Scientist: How does a nanobody cover greasy helical faces while accommodating the charged side chains and exposed loop backbone around them? That is the problem on our target, the flagellar secretion chaperone FliS from a Deltaproteobacteria bacterium.

The target is: MQEGKEMQPNAYQAYQENQVKTADRPRLVVMLYEEAIRYLKEAVQAFKEGDHERKGERLVFGMEVISELLASLDTEAGGEIAKNLKGLYTYMLQRLVLADAEGDPEKVQEVISLLQELLEAWKEVSHRR

The starting nanobody, numbered sequentially along its chain, is: EVQLVESGGGVVQPGGSLRLSCAASGFTFIGGPMYWYRQAAGIERELIAYIILRRVTEYVDSVKGRFTISRDNSENTMYLQMNSLRAEDTGLYYCARDEKSLFSFLVNEEQLLHWGQGTLVTVSS

The two are predicted to dock like this:
């Protein structure tokens, strides 16, 4: 075992291609879902603590992530999956607006649950390669 | 026309700092992924960091803790703050943007990166 950075250089030669490595898109989708869920869970906690400023901030952050997911859909090219996701993301955003207006953290929990269910499906896609 | 222009490169001593900028024109940063790559002489371009939205970031291990990526959507600019620079950080630094939508993989569209021209960072040893 050589010092600190020891990978065998010859193994990398066998895999060299004229390619540029990048993050794959299913992983990026998973990261966005995890970020949205985190912000919304923080909003629920802020509801419990009566911290209205933090609650509003965390709801806005979560809604921004969901809005980006929605804006990233191409319903013309993406077929039935894209149409269904558009409907779900639109619904989620409407529920979060109502949750804020009504002071109702259960609507936020509903959106968290929907996101968690979809996240598991995206993780399956990411693992299948 | 979409353009990405890197700036901020230069010559710096080991242990020093530089801040790179990637100015975008022809599109607006909304929150989609933006990337920093580097290329040392004789080596393939390597991804070193990326950012999605305001603060969802990932870094390769060799720069973690030393480099910080950020973006300012009001200035349509992404940044790479590079601290504790080492000789092995010498190279041409590029920003890149995925020209395809995040969900294009659902219809088997391949990723297509749009590149800037690069900015040179030299860390003298």

Colleague: Its CDR3 loop lays hydrophobic side chains against target Val29 and Trp122, while CDR2 covers target Leu28 and Leu32 and pairs with nearby charges. All structures and outcomes here are predictions, with no measured affinities behind them.

Scientist: What do the binder replacements Phe29Leu and Pro33Leu do in the first round?

Colleague: The pair ranks better and becomes the template, the design that edits build on. In CDR1, Leu33 keeps proline's contact with target Leu28 and adds Ala23, whose backbone now hydrogen-bonds to binder Tyr35. Binder position 29 has no steady contact either way, so Leu33 is the likelier contributor, though it is not tested alone.

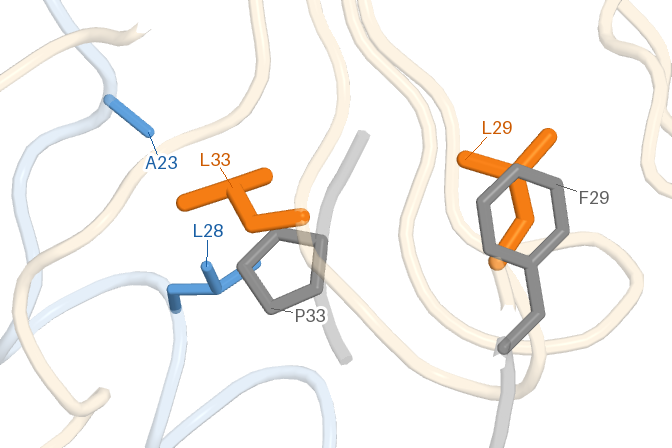
Pro33Leu and Phe29Leu with target Ala23 and Leu28, showing old side chains in gray, new ones in orange and target residues in blue. Only one of the repeated predictions is pictured each time, with dashes for its possible hydrogen bonds; some don't hold up in repeat predictions, and the text doesn't count them.

Scientist: What about Leu33Met with Phe103Pro?

Colleague: Predicted binding is far weaker, so the template stays. In CDR3, Phe103 had nestled among target Val29, Leu69, Ser72, Leu73, Tyr89 and Trp122. The variant cannot be placed reliably, leaving its contacts unknown. Proline plausibly empties that pocket and distorts the loop.

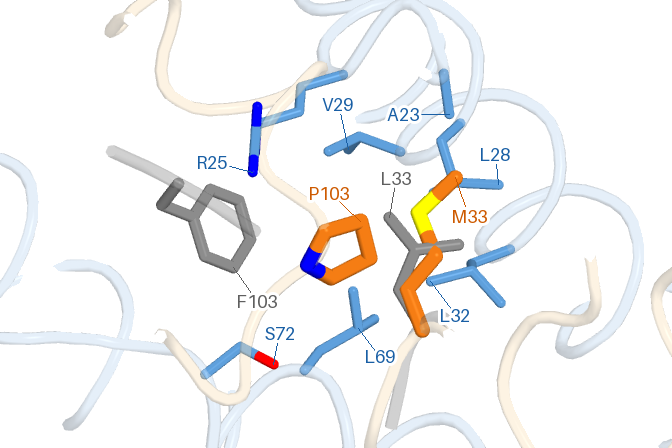
Phe103Pro and Leu33Met laid onto the template's pose, near target Leu28, Val29 and Leu69.

Scientist: And Glu58Lys with Leu112Ile?

Colleague: That ranks lower. In CDR2, Glu58 had formed a salt bridge with target Arg27 and touched Met31. Lysine does neither, and its positive charge probably suits the arginine poorly. Binder residue 112 also loses a faint contact with target Glu17.

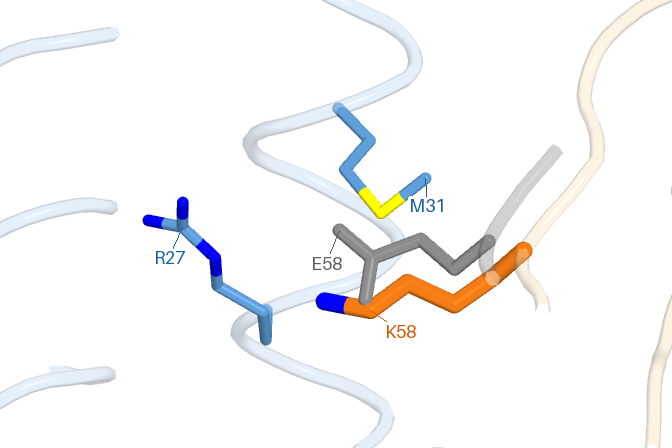
Glu58Lys beside target Arg27 and Met31.

Scientist: How do Tyr50Phe, Arg54Phe and Phe103Leu fare?

Colleague: Together they are computed to be unfavorable. Phe50 gains target Leu28, but Phe54 gives up the salt bridge to target Glu64. The smaller Leu103 keeps target Ser72, Leu73 and Trp122 while losing Val29, Leu69 and Tyr89. Both the lost charge and an underfilled pocket could contribute.

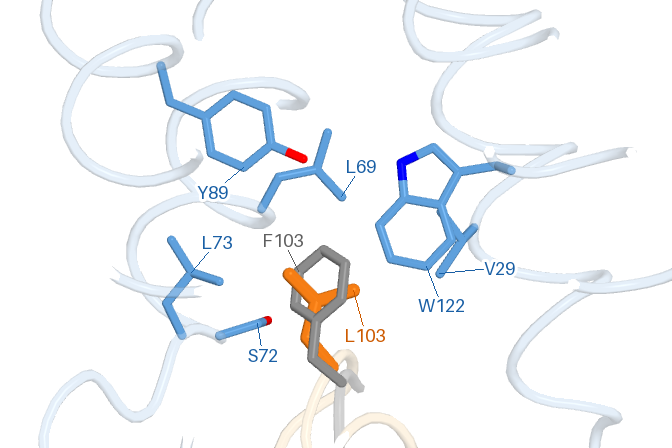
Phe103Leu among target Val29, Leu69, Tyr89 and Trp122.

Scientist: What follows from Leu53Gly, Asn108Ser and Leu113Asp?

Colleague: Predicted affinity is lower. The binder shifts, and Gly53 trades leucine's packing against target Leu32, Val65 and Glu68 for a backbone hydrogen bond to that glutamate. Asp113 loses leucine's contact with target Thr22, while binder residue 108 has no steady partner either way. The costs cannot be separated here.

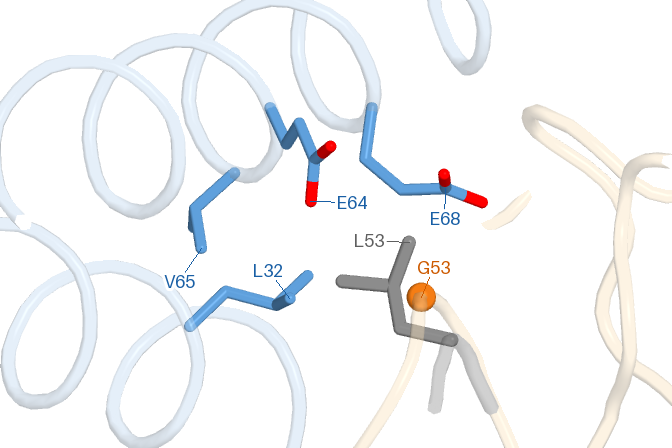
Leu53Gly with target Leu32, Val65 and Glu68.

Scientist: And the round with Gly32Thr and Gln111Pro?

Colleague: It ranks higher, and both replacements enter the template. In CDR3, Gln111 had hydrogen-bonded to target Thr22, whereas proline rests against both Thr22 and Arg25 and may stiffen the loop. Thr32, like glycine, only grazes target Glu68, but the backbones of binder Gly31 and Leu53 now bond to that carboxylate. Either replacement could be responsible, and the gain comes despite binder Asp98 losing its salt bridge to target Arg25.

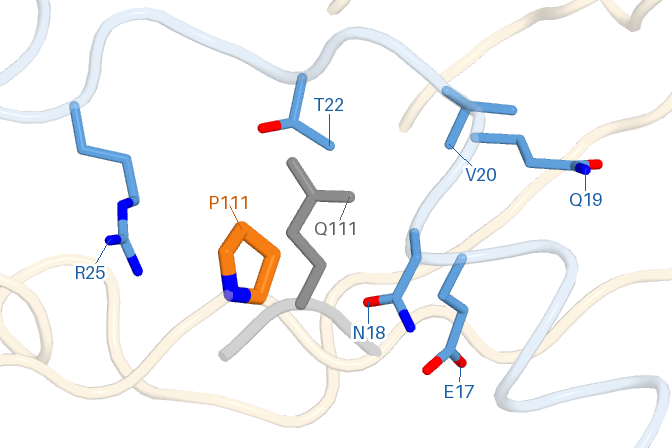
Gln111Pro near target Val20, Thr22 and Arg25.

Scientist: What happens with Leu33Ile and Tyr50Phe?

Colleague: The design ranks worse. Ile33 holds target Leu28 but loses Ala23. Phe50 keeps tyrosine's contacts with both, while binder Glu58 slips off target Met31. Altered branching or the missing hydroxyl may loosen this patch.

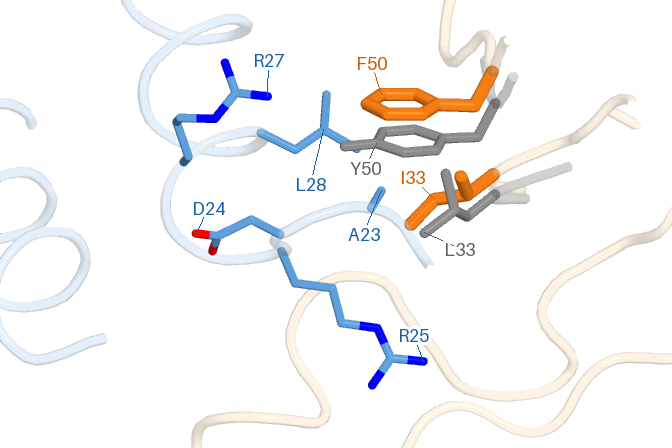
Tyr50Phe and Leu33Ile around target Ala23 and Leu28.

Scientist: How about Gly31His and Arg54Ile?

Colleague: Predicted binding is weaker. His31 still hydrogen-bonds to target Glu68, but the backbone bonds to it from binder positions 31 and 53 disappear. Ile54 cannot keep arginine's salt bridge to target Glu64. I infer that this acidic stretch is left less well satisfied.

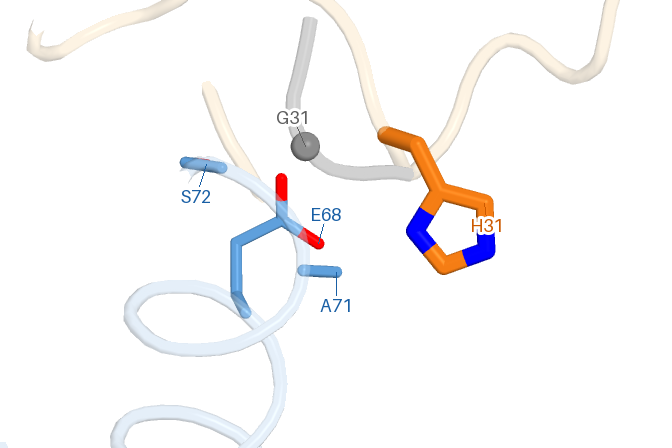
Gly31His beside target Glu68, Ala71 and Ser72.

Scientist: And Tyr50His with Leu102Ile?

Colleague: The ranking is about level, so the template stands. His50 covers target Ala23 and Leu28 as tyrosine did, suggesting that another polar ring can serve. In CDR3, Ile102 keeps target Val29 and exchanges Arg25 and Leu28 for Ser72.

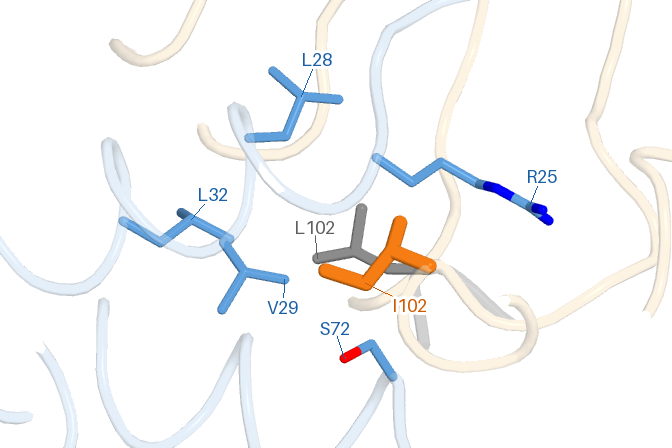
Leu102Ile among target Arg25, Leu28, Val29 and Ser72.

Scientist: What if Leu102Ile comes with Pro111Thr?

Colleague: Then predicted affinity is far lower. Ile102 makes the same contacts as in the previous round, which points toward Thr111. It keeps target Thr22 but loses Arg25. Binder Glu109 also loses its backbone bond to that arginine, and binder Trp115 leaves target Val20. Proline may be holding this part of CDR3 in shape.

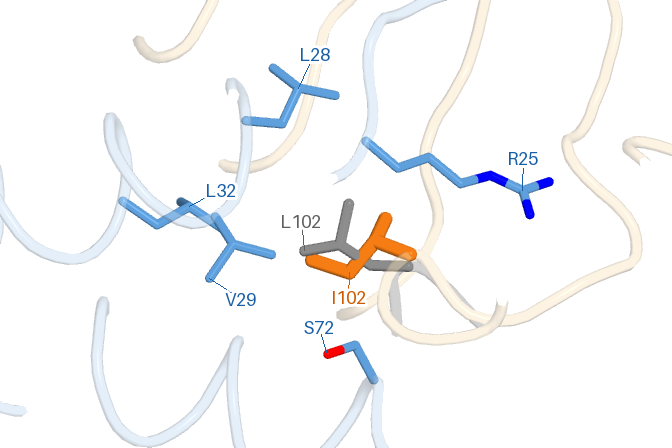
Leu102Ile with target Arg25, Val29 and Ser72.

Scientist: Where do Ile30Arg and Arg55Met land?

Colleague: Predicted binding is essentially unchanged, and neither is adopted here. Like isoleucine, Arg30 only brushes the target helix around Glu68 and Ala71. Met55 settles against target Tyr39, which arginine hardly reached, but binder Leu33 loses target Ala23.

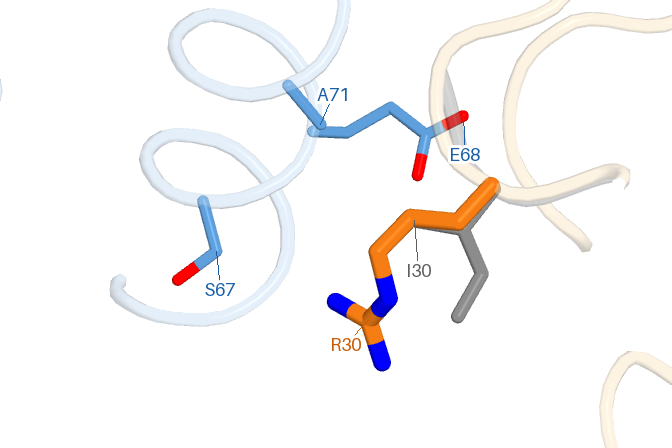
Ile30Arg near target Ser67, Glu68 and Ala71.

Scientist: What do Leu33Met and Tyr35Asn do?

Colleague: They rank far worse. Met33 retains leucine's partners and adds target Arg25. Tyr35 had covered target Thr22 and Ala23 and bonded to the latter's backbone, whereas asparagine scarcely reaches that alanine. Losing the ring and its long reach is the likelier cause, though methionine is not cleared.

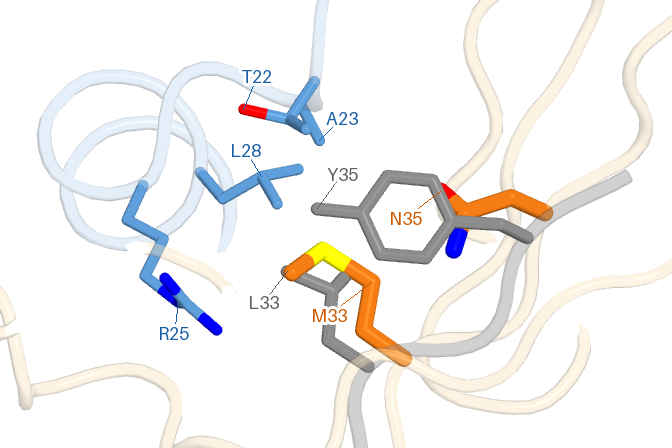
Leu33Met and Tyr35Asn with target Thr22, Ala23, Arg25 and Leu28.

Scientist: And Ile52Val with Leu112Ile?

Colleague: This round is computed to be unfavorable. In CDR2, valine keeps isoleucine's contacts with target Leu28, Leu32 and Glu68. Binder residue 112 moves its light touch from target Glu17 to Ala14, and neighboring Pro111 loses target Arg25. That hints at a disturbed CDR3, but the direct contacts explain little.

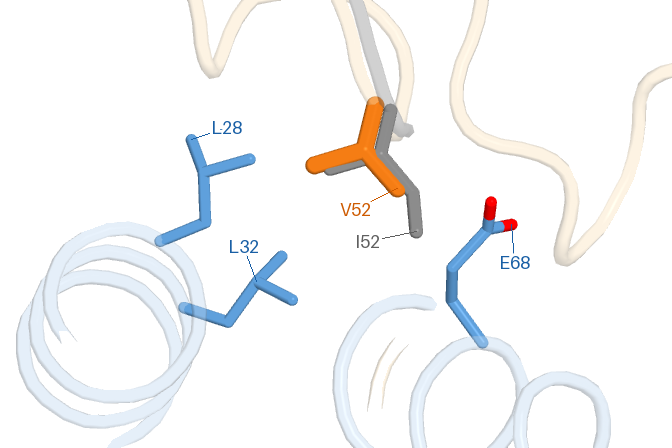
Ile52Val against target Leu28, Leu32 and Glu68.

Scientist: How does Leu33Ile do alongside Thr57Ser?

Colleague: It ranks about the same, leaving the template unchanged. This time Ile33 keeps target Ala23 and Leu28 and adds Arg25, while Ser57 skims target Met31 as threonine did. Isoleucine can apparently fit, so its earlier setback may reflect the pairing with Tyr50Phe.

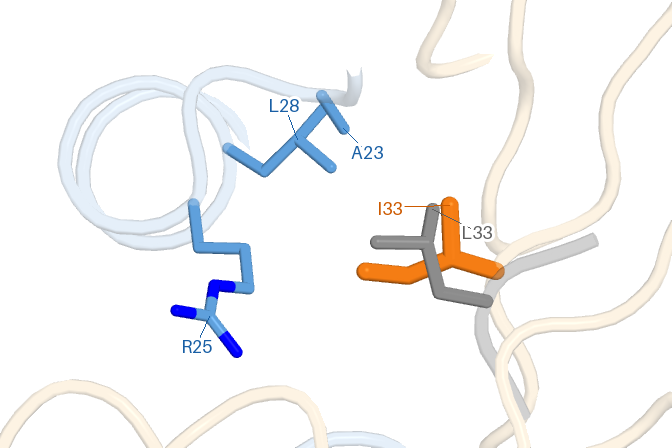
Leu33Ile beside target Ala23, Arg25 and Leu28.

Scientist: What about Arg54Ala, Ser101Glu and Ser104Ala?

Colleague: The trio ranks lower. Ala54 loses the salt bridge to target Glu64, although binder Arg55 takes it over. Glu101 gives up serine's bond to the backbone of target Ser72 and sits near Asp74, where like charges probably repel. Ala104 lacks the hydroxyl that bonded to target Arg25.

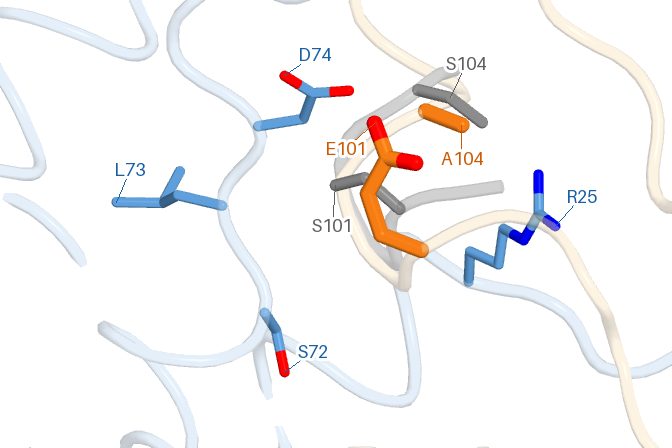
Ser101Glu and Ser104Ala near target Arg25, Ser72 and Asp74.

Scientist: And Ile30Arg, Ile52Val and Leu53Gly together?

Colleague: Predicted binding is stronger, and all three join the template. Arg30 now lies against target Ala71, and Val52 preserves isoleucine's contacts. Gly53 sheds leucine's packing but keeps the backbone bond to target Glu68. Each appeared earlier in a level or losing round, so their company seems to matter. Smaller side chains may let CDR2 settle more comfortably, though the contacts do not establish why.

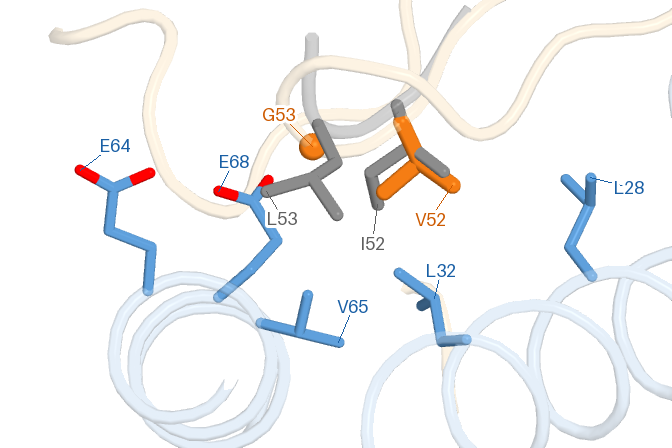
Ile52Val and Leu53Gly with target Leu28, Leu32, Val65 and Glu68.

Scientist: What comes of Gly31Thr, Arg55Asn and Leu106Tyr?

Colleague: That design ranks far lower and is set aside. Thr31 touches target Ala71, but the backbones at binder positions 31 and 53 both lose target Glu68. This echoes Gly31His and suggests that a side chain there disrupts the arrangement. Tyr106 meets target Ile81 in place of Trp122, which may also cost something, while Asn55 remains as peripheral as arginine.

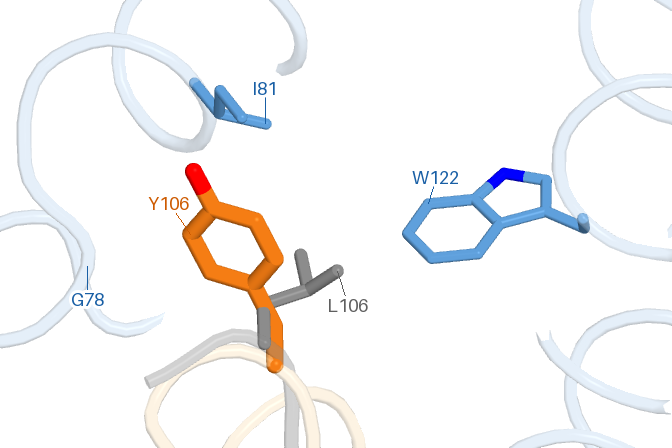
Leu106Tyr among target Gly78, Ile81 and Trp122.

Scientist: Which design is best overall?

Colleague: The template carrying Phe29Leu, Ile30Arg, Gly32Thr, Pro33Leu, Ile52Val, Leu53Gly and Gln111Pro. It ranks far better than the start, and its interface is predicted with confidence.

Its sequence is: EVQLVESGGGVVQPGGSLRLSCAASGFTLRGTLMYWYRQAAGIERELIAYIVGRRVTEYVDSVKGRFTISRDNSENTMYLQMNSLRAEDTGLYYCARDEKSLFSFLVNEEPLLHWGQGTLVTVSS

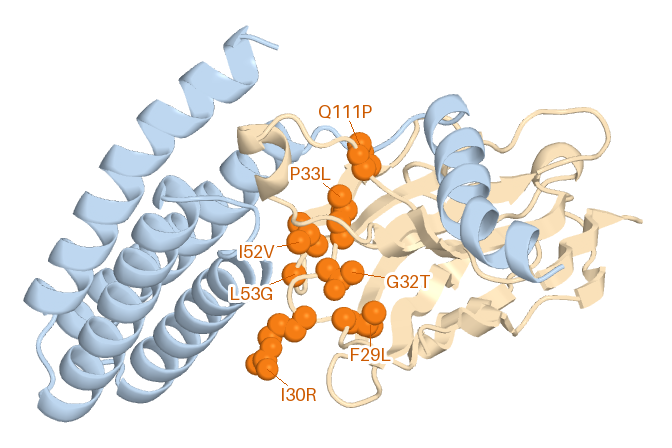
The whole final complex, with the target pale blue, the binder pale orange and side chains that differ from the start as orange spheres.

Scientist: So what does this target want from a binder?

Colleague: The predictions favor a hydrophobic CDR3, with Phe103 filling the pocket around target Val29, Leu69 and Trp122, supported by binder Leu102, Phe105 and Leu106. Along the target loop from Thr22 to Arg25, they favor a branched aliphatic residue at binder position 33, tyrosine at 35 and proline at 111, with a polar ring nearby at 50. Target Glu68 is best served by backbone bonds from binder Gly31 and Gly53, and target Glu64 by a positive partner such as binder Arg54. Small hydrogen-bonding side chains suit binder positions 101 and 104.

They disfavor shrinking the binder's aromatics at 35 and 103, adding a side chain at 31, or placing like charges beside target Arg27 and Asp74. Because the replacements come in groups, each preference remains an inference from those combinations.